Minibinder design against an Aquiflexum lacus T9SS type A sorting domain-containing protein

The starting design was a 91-residue helical minibinder that lay across strands and a neighbouring loop of its target, a T9SS type A sorting domain-containing protein from Aquiflexum lacus. All structures and outcomes here reflect how a computer model saw the interface, and none was measured in a lab.

Target sequence: REITMYRELPPGEILIYPNPGREESNILVQLSGPGKVEIRIFDATGRLVYEEKEKQEGSFVRNLDLRGLSAGMYQVIVNSGNEVMTGRLVKEE

Starting binder sequence: DNNSVKMTEKKARQIAAFFKSTSGSKKLAEELLKLLRELIAAQKAKDKKKMEEIFEEVEKLVEKAKKEKPPDGLEEKAYSFILSMLQKVVN

Predicted complex (target, then binder):
């Protein structure tokens, strides 16, 4: 069978959807290569509301549970060595 | 490089949760989780033929999800992204 080549995202791309999200949202991150990863999400006041650290992670997906969060704007920050990717997540009621 | 990150139960659950959200189908997501667990076992056994067969089943499952709920542009990118990630695990 000839191999179907599925398209990656450009390196350093972060996609967040649905955005605005209600009960959940997805984060997709294309990394340049495997490495240590930190995912942090801050509310509008700068308070940390989500954190995840992985010692060895390549490109990834995460389904986020937003049910415990107030409606509003959130900053998503993904740090992977020398790469820092940011995105805005809006939570609706 | 993504092949250095082995398929694990944690990663399988993360992918399945994403798939449930994107496809809107709990049933198809449960089917995907089962396939990803079989992939974990095939990877441990170093059974590349079985891994390729499982990937083909994942491709079929994604097509079924798209027929049940046609994806928008972001969702289409997301399906392609997941398939690319899993293809690297198999290769």
């Amino acid at each position: 069978r000839e191999i179907t080549m599925y398209r990656e995202l450009p390196p350093g791309e972060i996609l967040i959807y649905p955005n605005p999200g209600r009960e959940e949202s997805n984060i997709l991150v294309q990394l340049s290569g495997p490495g240590k990863v930190e995912i942090r999400i801050f509310d509008a006041t700068g308070r940390l509301v989500y954190e995840e650290k992985e010692k060895q992670e390549g490109s990834f997906v995460r389904n986020l549970d937003l049910r415990g969060l107030s409606a509003g704007m959130y900053q998503v920050i993904v740090n992977s060595g020398n790469e820092v990717m940011t995105g805005r997540l809006v939570k609706e009621e | 490089d993504n092949n250095s990150v082995k398929m694990t139960e944690k990663k399988a659950r993360q992918i399945a949760a994403f798939f449930k959200s994107t496809s809107g189908s709990k049933k198809l997501a449960e089917e995907l989780l089962k396939l990803l667990r079989e992939l974990i076992a095939a990877q441990k056994a170093k059974d590349k033929k079985k891994m390729e067969e499982i990937f083909e089943e994942v491709e079929k499952l994604v097509e079924k999800a798209k027929k049940e709920k046609p994806p928008d542009g972001l969702e289409e990118k997301a399906y392609s992204f997941i398939l690319s990630m899993l293809q690297k695990v198999v290769n």

Binder helices 1 and 4 covered the strands, with F18 and F81 resting on a hydrophobic patch around target L28 and V61. Binder helices 3 and 4 flanked target Y6 in the loop, and salt bridges lined the edges. Each candidate was made by mutating the best design so far and was compared with it.

The first candidate, S21Y+A78W, underperformed badly in silico. Binder S21 in helix 1 had hydrogen-bonded to target E24 and N26, and A78 in helix 4 had rested against target Y17. The variant could not be placed reliably, so its contacts were unknown, but two large rings may have crowded sites that had held small side chains.

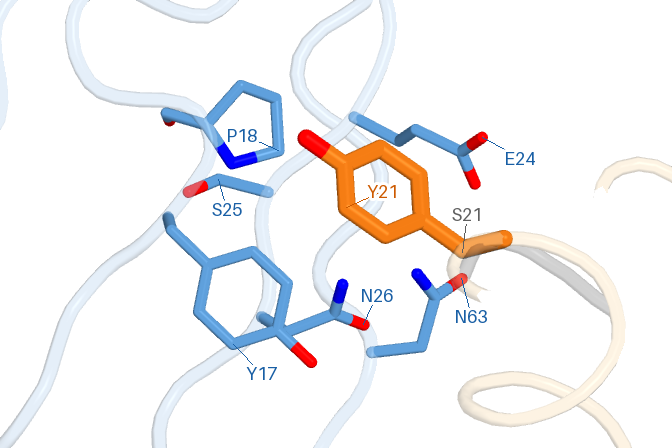
S21Y laid onto the earlier pose near target Y17, E24 and N26, with the old side chain gray, the new one orange and target residues blue. Here and below, any dashes link polar atoms that lie close in one sampled model; a bond that most other predictions lack is treated as absent in the text.

F55W+L83I was predicted to be very damaging. Binder F55 in helix 3 and L83 in helix 4 had both leaned on target Y6, and no dependable binding mode emerged without them. The replacements were still hydrophobic, which suggested that shape mattered at one or both sites.

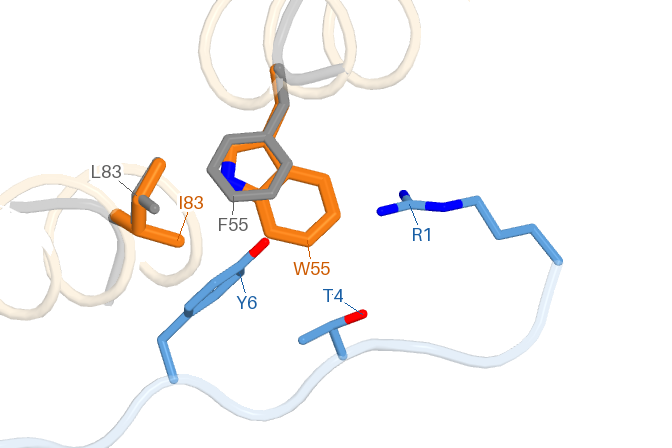
F55W+L83I laid onto the earlier pose beside target R1, T4 and Y6.

With E59Y+K88H, the modelled interaction got much weaker. Binder E59 in helix 3 had formed a salt bridge to target R1 and a hydrogen bond to target Y6, while K88 in helix 4 had paired with target E8. The variant's placement was uncertain. Both mutations removed a charge that complemented the target, a plausible cause.

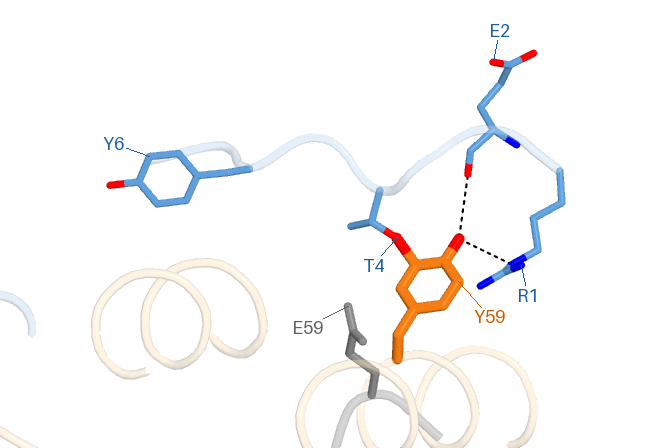
E59Y beside target R1, T4 and Y6.

F18H+L74I was predicted to weaken binding sharply. Binder H18 kept the phenylalanine's contacts with target Y17, N26, L28 and V61 and added a hydrogen bond to Y17, which I74 in helix 4 also still touched. However, the salt bridge from binder K11 to target E57 disappeared. A polar ring may have suited the hydrophobic patch poorly, though the branched isoleucine could also have contributed.

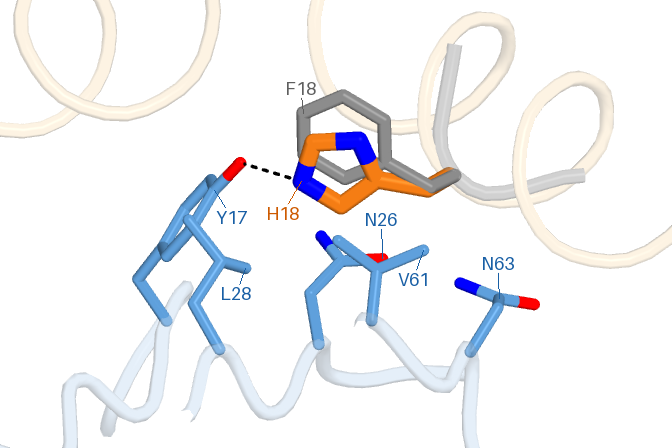
F18H among target Y17, N26, L28 and V61.

K11R+E75D also fell far behind in silico. Binder K11 in helix 1 had paired with target E57, and E75 in helix 4 had only grazed target Y17. Both charges were preserved, yet the model found no convincing arrangement of the complex. The earlier contacts did not explain this.

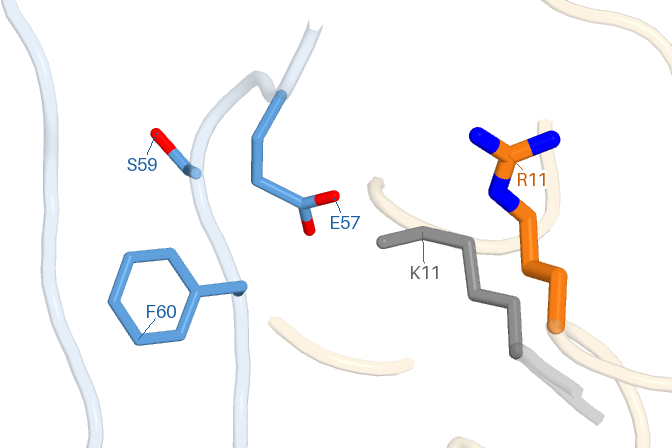
K11R laid onto the earlier pose near target E57, S59 and F60.

For L74M+K88F, predicted binding was much weaker. Binder M74 reached target L15 as well as Y17, but binder T22 and A78 lost their contacts with that tyrosine. Binder F88 lay against target E8 where lysine had made a salt bridge. A neutral ring is a poor partner for a carboxylate, which may have added to the disruption around target Y17.

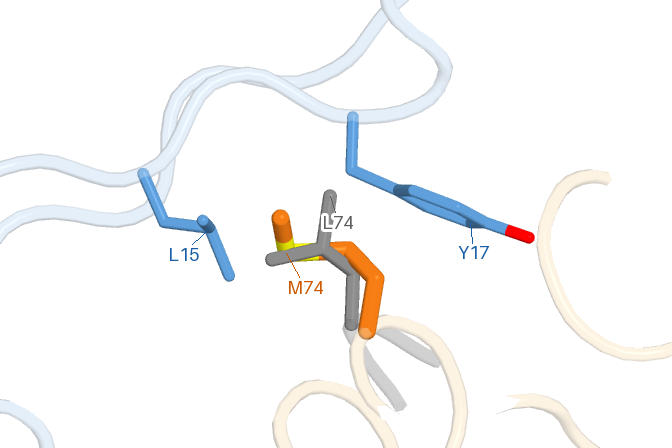
L74M next to target L15 and Y17.

N2D+S84K underperformed by a wide margin in silico. Binder position 2 stayed clear of the target. In helix 4, S84 had sat against target Y6, whereas K84 only brushed target E8, L9 and Q30. Binder Q87 also lost its hold on target T4 and Y6, suggesting that the long lysine fitted poorly beside the loop.

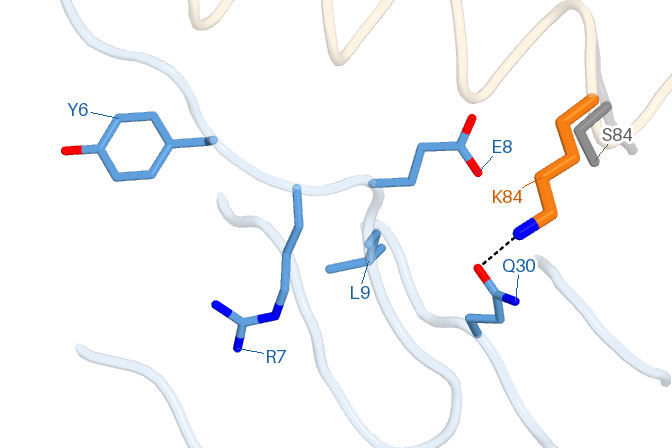
S84K near target Y6, E8, L9 and Q30.

K77F+N91Q was predicted to strengthen binding and became the best design so far. Binder K77 in helix 4 had scarcely reached target L15, but F77 nestled among target R7, E8, L9, L15 and L28. Binder S84 also gained a hydrogen bond to target E8. Position 91, at the binder's end, made no lasting contact in either form. A ring covering exposed leucines was the likelier explanation, although it was not tested alone.

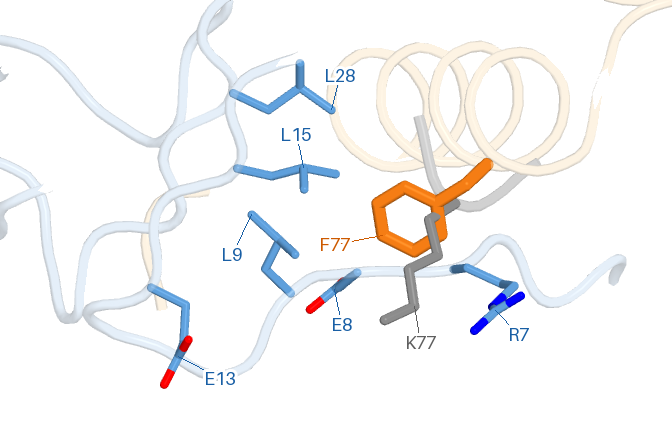
K77F among target R7, E8, L9, L15 and L28.

F77Q+F81N was predicted to be severely damaging. Binder Q77 came away from the target, and N81 met target Y6 in place of the L9, L28 and V61 that F81 had covered. The binder settled in a different position, with F55 and E59 no longer holding target Y6. Replacing both rings with amides probably left too little nonpolar surface to anchor helix 4.

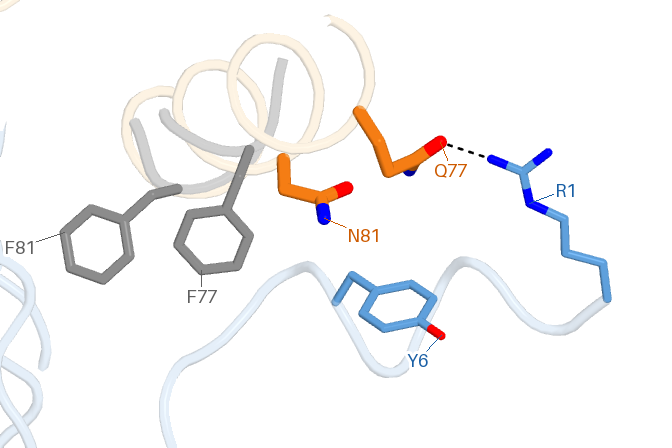
F81N and F77Q near target R1 and Y6, with the old binder laid onto the new pose.

The modelled interaction weakened greatly with S21P+L74F. Binder S21 had been hydrogen-bonding to target E24, N26 and N63, which P21 merely skimmed. Proline lacks the hydroxyl and tends to distort helices. Binder F74 touched target L15 and Y17 just as leucine had, so the visible loss was at position 21.

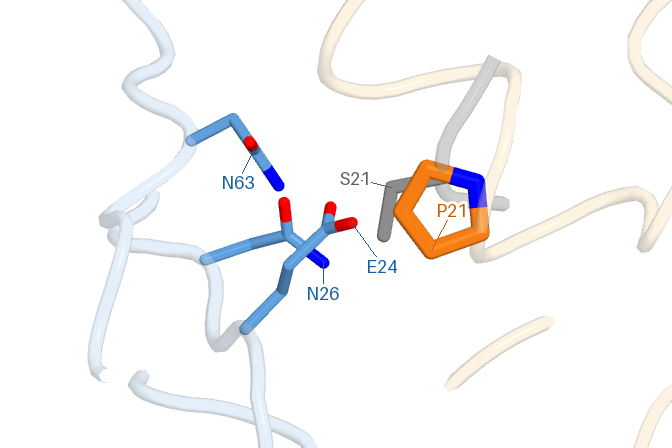
S21P facing target E24, N26 and N63.

F55Y+S84N performed far worse in silico. Binder Y55 lost touch with target Y6, while N84 gave up both that contact and the serine's hydrogen bond to target E8. The binder moved on the target, and its E59 no longer hydrogen-bonded to target Y6. Even modest additions of size and polarity seemed to unsettle this region.

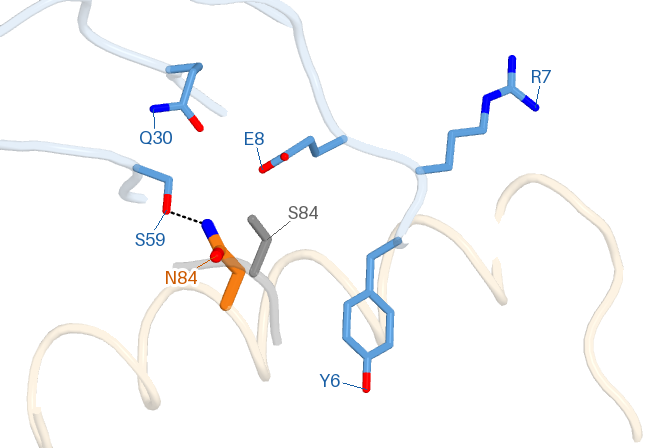
S84N near target Y6, R7 and E8.

S4K+A78L outperformed the best design so far in silico and replaced it. Binder K4, in the opening loop, only just reached target E57. Binder L78 rested on target Y17 as alanine had, presumably offering the ring more nonpolar surface. Elsewhere, binder K10 gained a salt bridge to target E52, though it also approached the like-charged target R62. Binder Q14 switched its hydrogen bond from target R62 to the backbone of target N63, and binder F18 and T22 lost contact with target Y17. Neither mutation could be credited alone.

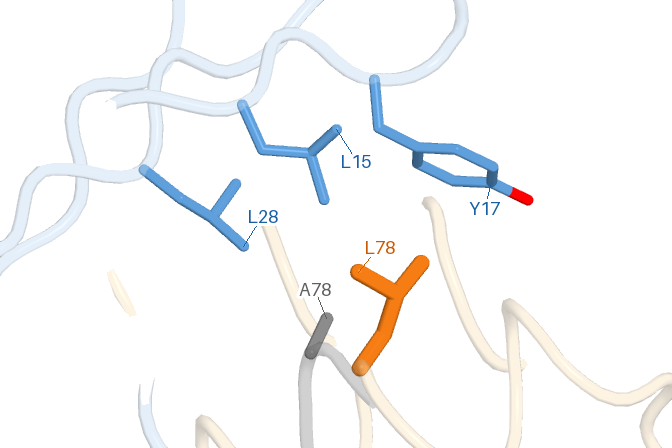
A78L beside target L15, Y17 and L28.

A17T+L78S was predicted to weaken binding considerably. Binder T17 in helix 1 kept the alanine's contact with target N63, but S78 hardly reached target Y17. Binder E75 lost a hydrogen bond to that tyrosine, and the recently gained bonds to target E52 and N63 vanished. This was consistent with position 78 needing a nonpolar side chain of moderate size.

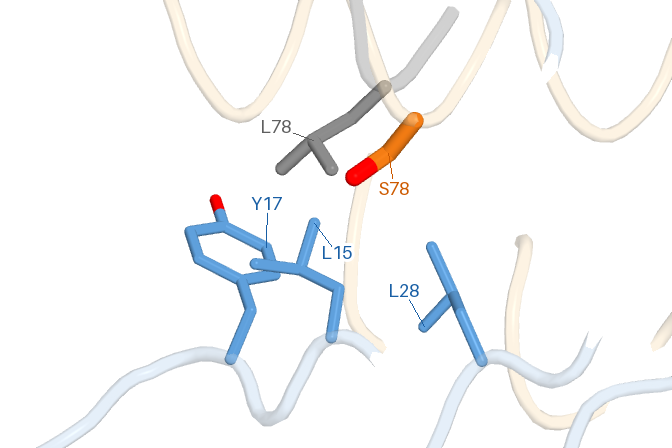
L78S beside target L15, Y17 and L28.

F18L+Q91E was predicted to be tolerated, with no clear change, and was not carried forward. Binder L18 covered target N26, L28 and V61 as phenylalanine had, while position 91 remained away from the target. Binder K20 gained a salt bridge to target E24 as binder S21 lost its hydrogen bond there. The patch apparently accepted an aliphatic side chain as readily as a nonpolar ring.

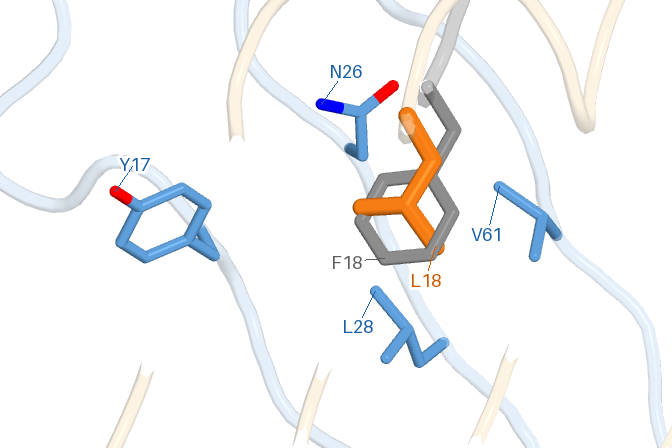
F18L among target Y17, N26, L28 and V61.

E75K+F77N left the modelled interaction about as strong as before and was also set aside. Binder K75 lost the glutamate's hydrogen bond to target Y17. Binder N77 traded the ring's broad contact for a hydrogen bond to target R7, while L78 now reached target L15. These gains may have offset the losses, and the ring at 77 appeared dispensable in this setting, with F81 still present.

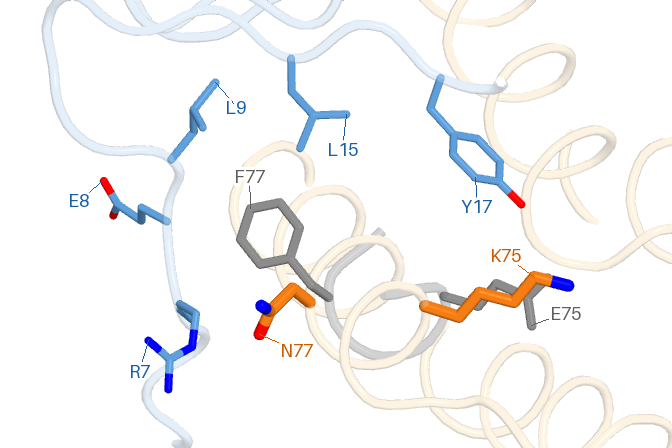
F77N and E75K near target R7, L9, L15 and Y17.

F55V+F77Y was predicted to be highly damaging. The shorter binder V55 no longer reached target Y6, and binder E59 and L83 lost their contacts with it too. Binder Y77 kept target E8 and L9 but not R7 or L15. Since asparagine at 77 had been tolerated, the loosened grip on target Y6 seemed the likelier cause, though the added hydroxyl could have mattered.

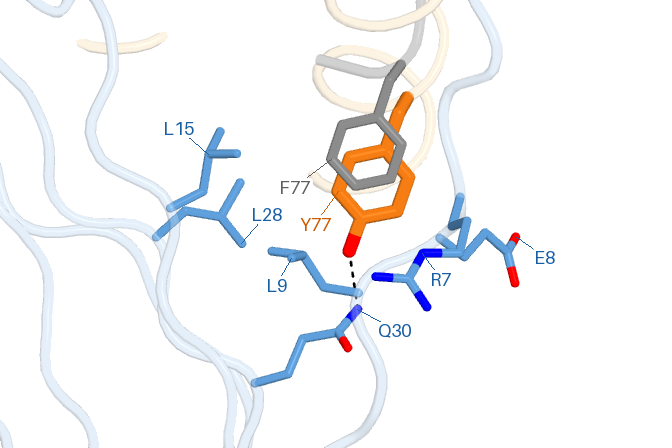
F77Y near target R7, E8, L9 and L15.

Q14N+F18L was predicted to be advantageous and was kept. In helix 1, the shorter binder N14 retained the hydrogen bond to the backbone of target N63 and lay against target V61 and R62. Binder L18 again covered target N26, L28 and V61, and binder K20 again paired with target E24. F18L had been neutral alongside Q91E, which pointed to Q14N or its combination with leucine, without isolating either.

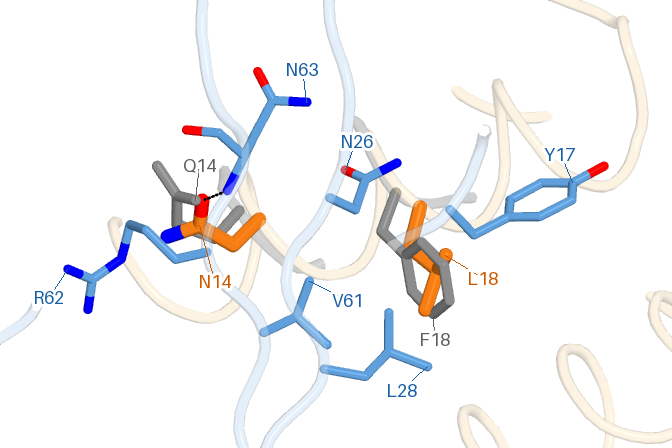
F18L and Q14N beside target N26, L28, V61, R62 and N63.

That candidate was the best overall. It carried S4K+Q14N+F18L+K77F+A78L+N91Q, had a confidently modelled interface and far outperformed the starting design in silico.

Final binder sequence: DNNKVKMTEKKARNIAALFKSTSGSKKLAEELLKLLRELIAAQKAKDKKKMEEIFEEVEKLVEKAKKEKPPDGLEEFLYSFILSMLQKVVQ

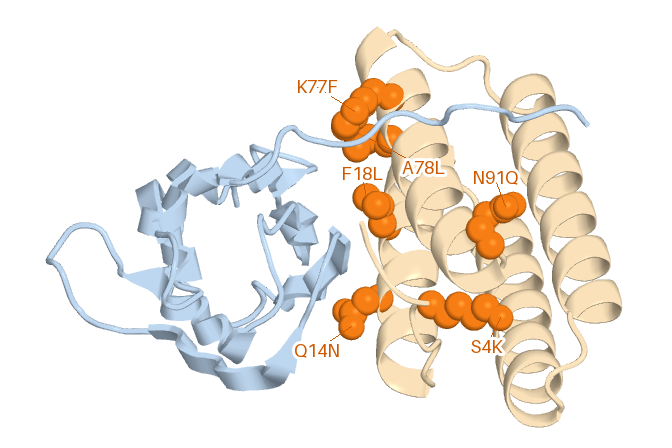
The whole final complex, with the target pale blue, the binder pale orange and side chains that differ from the start as orange spheres.

Because mutations came in pairs, preferences at single positions remained inferences. The predictions favored nonpolar cover over target L9, L15, Y17, L28 and V61, supplied by binder F81, leucine or phenylalanine at 18, and leucines at 74 and 78. Phenylalanine at 77 extended that cover, though asparagine bonding to target R7 was tolerated. Around target Y6, they favored keeping binder F55, E59, L83 and the small S84. At the rim, they favored binder N14 reaching the backbone of target N63, S21 bonding to target N26, and lysines at 10, 20 and 88 facing the target's glutamates.

The changes to avoid, on these predictions, were those that loosened the hold on target Y6 or put polar side chains at binder positions 18, 78 or 81. Every candidate that replaced binder S21, F55, L74, S84 or K88 also fared far worse in silico, even when the substitution looked conservative.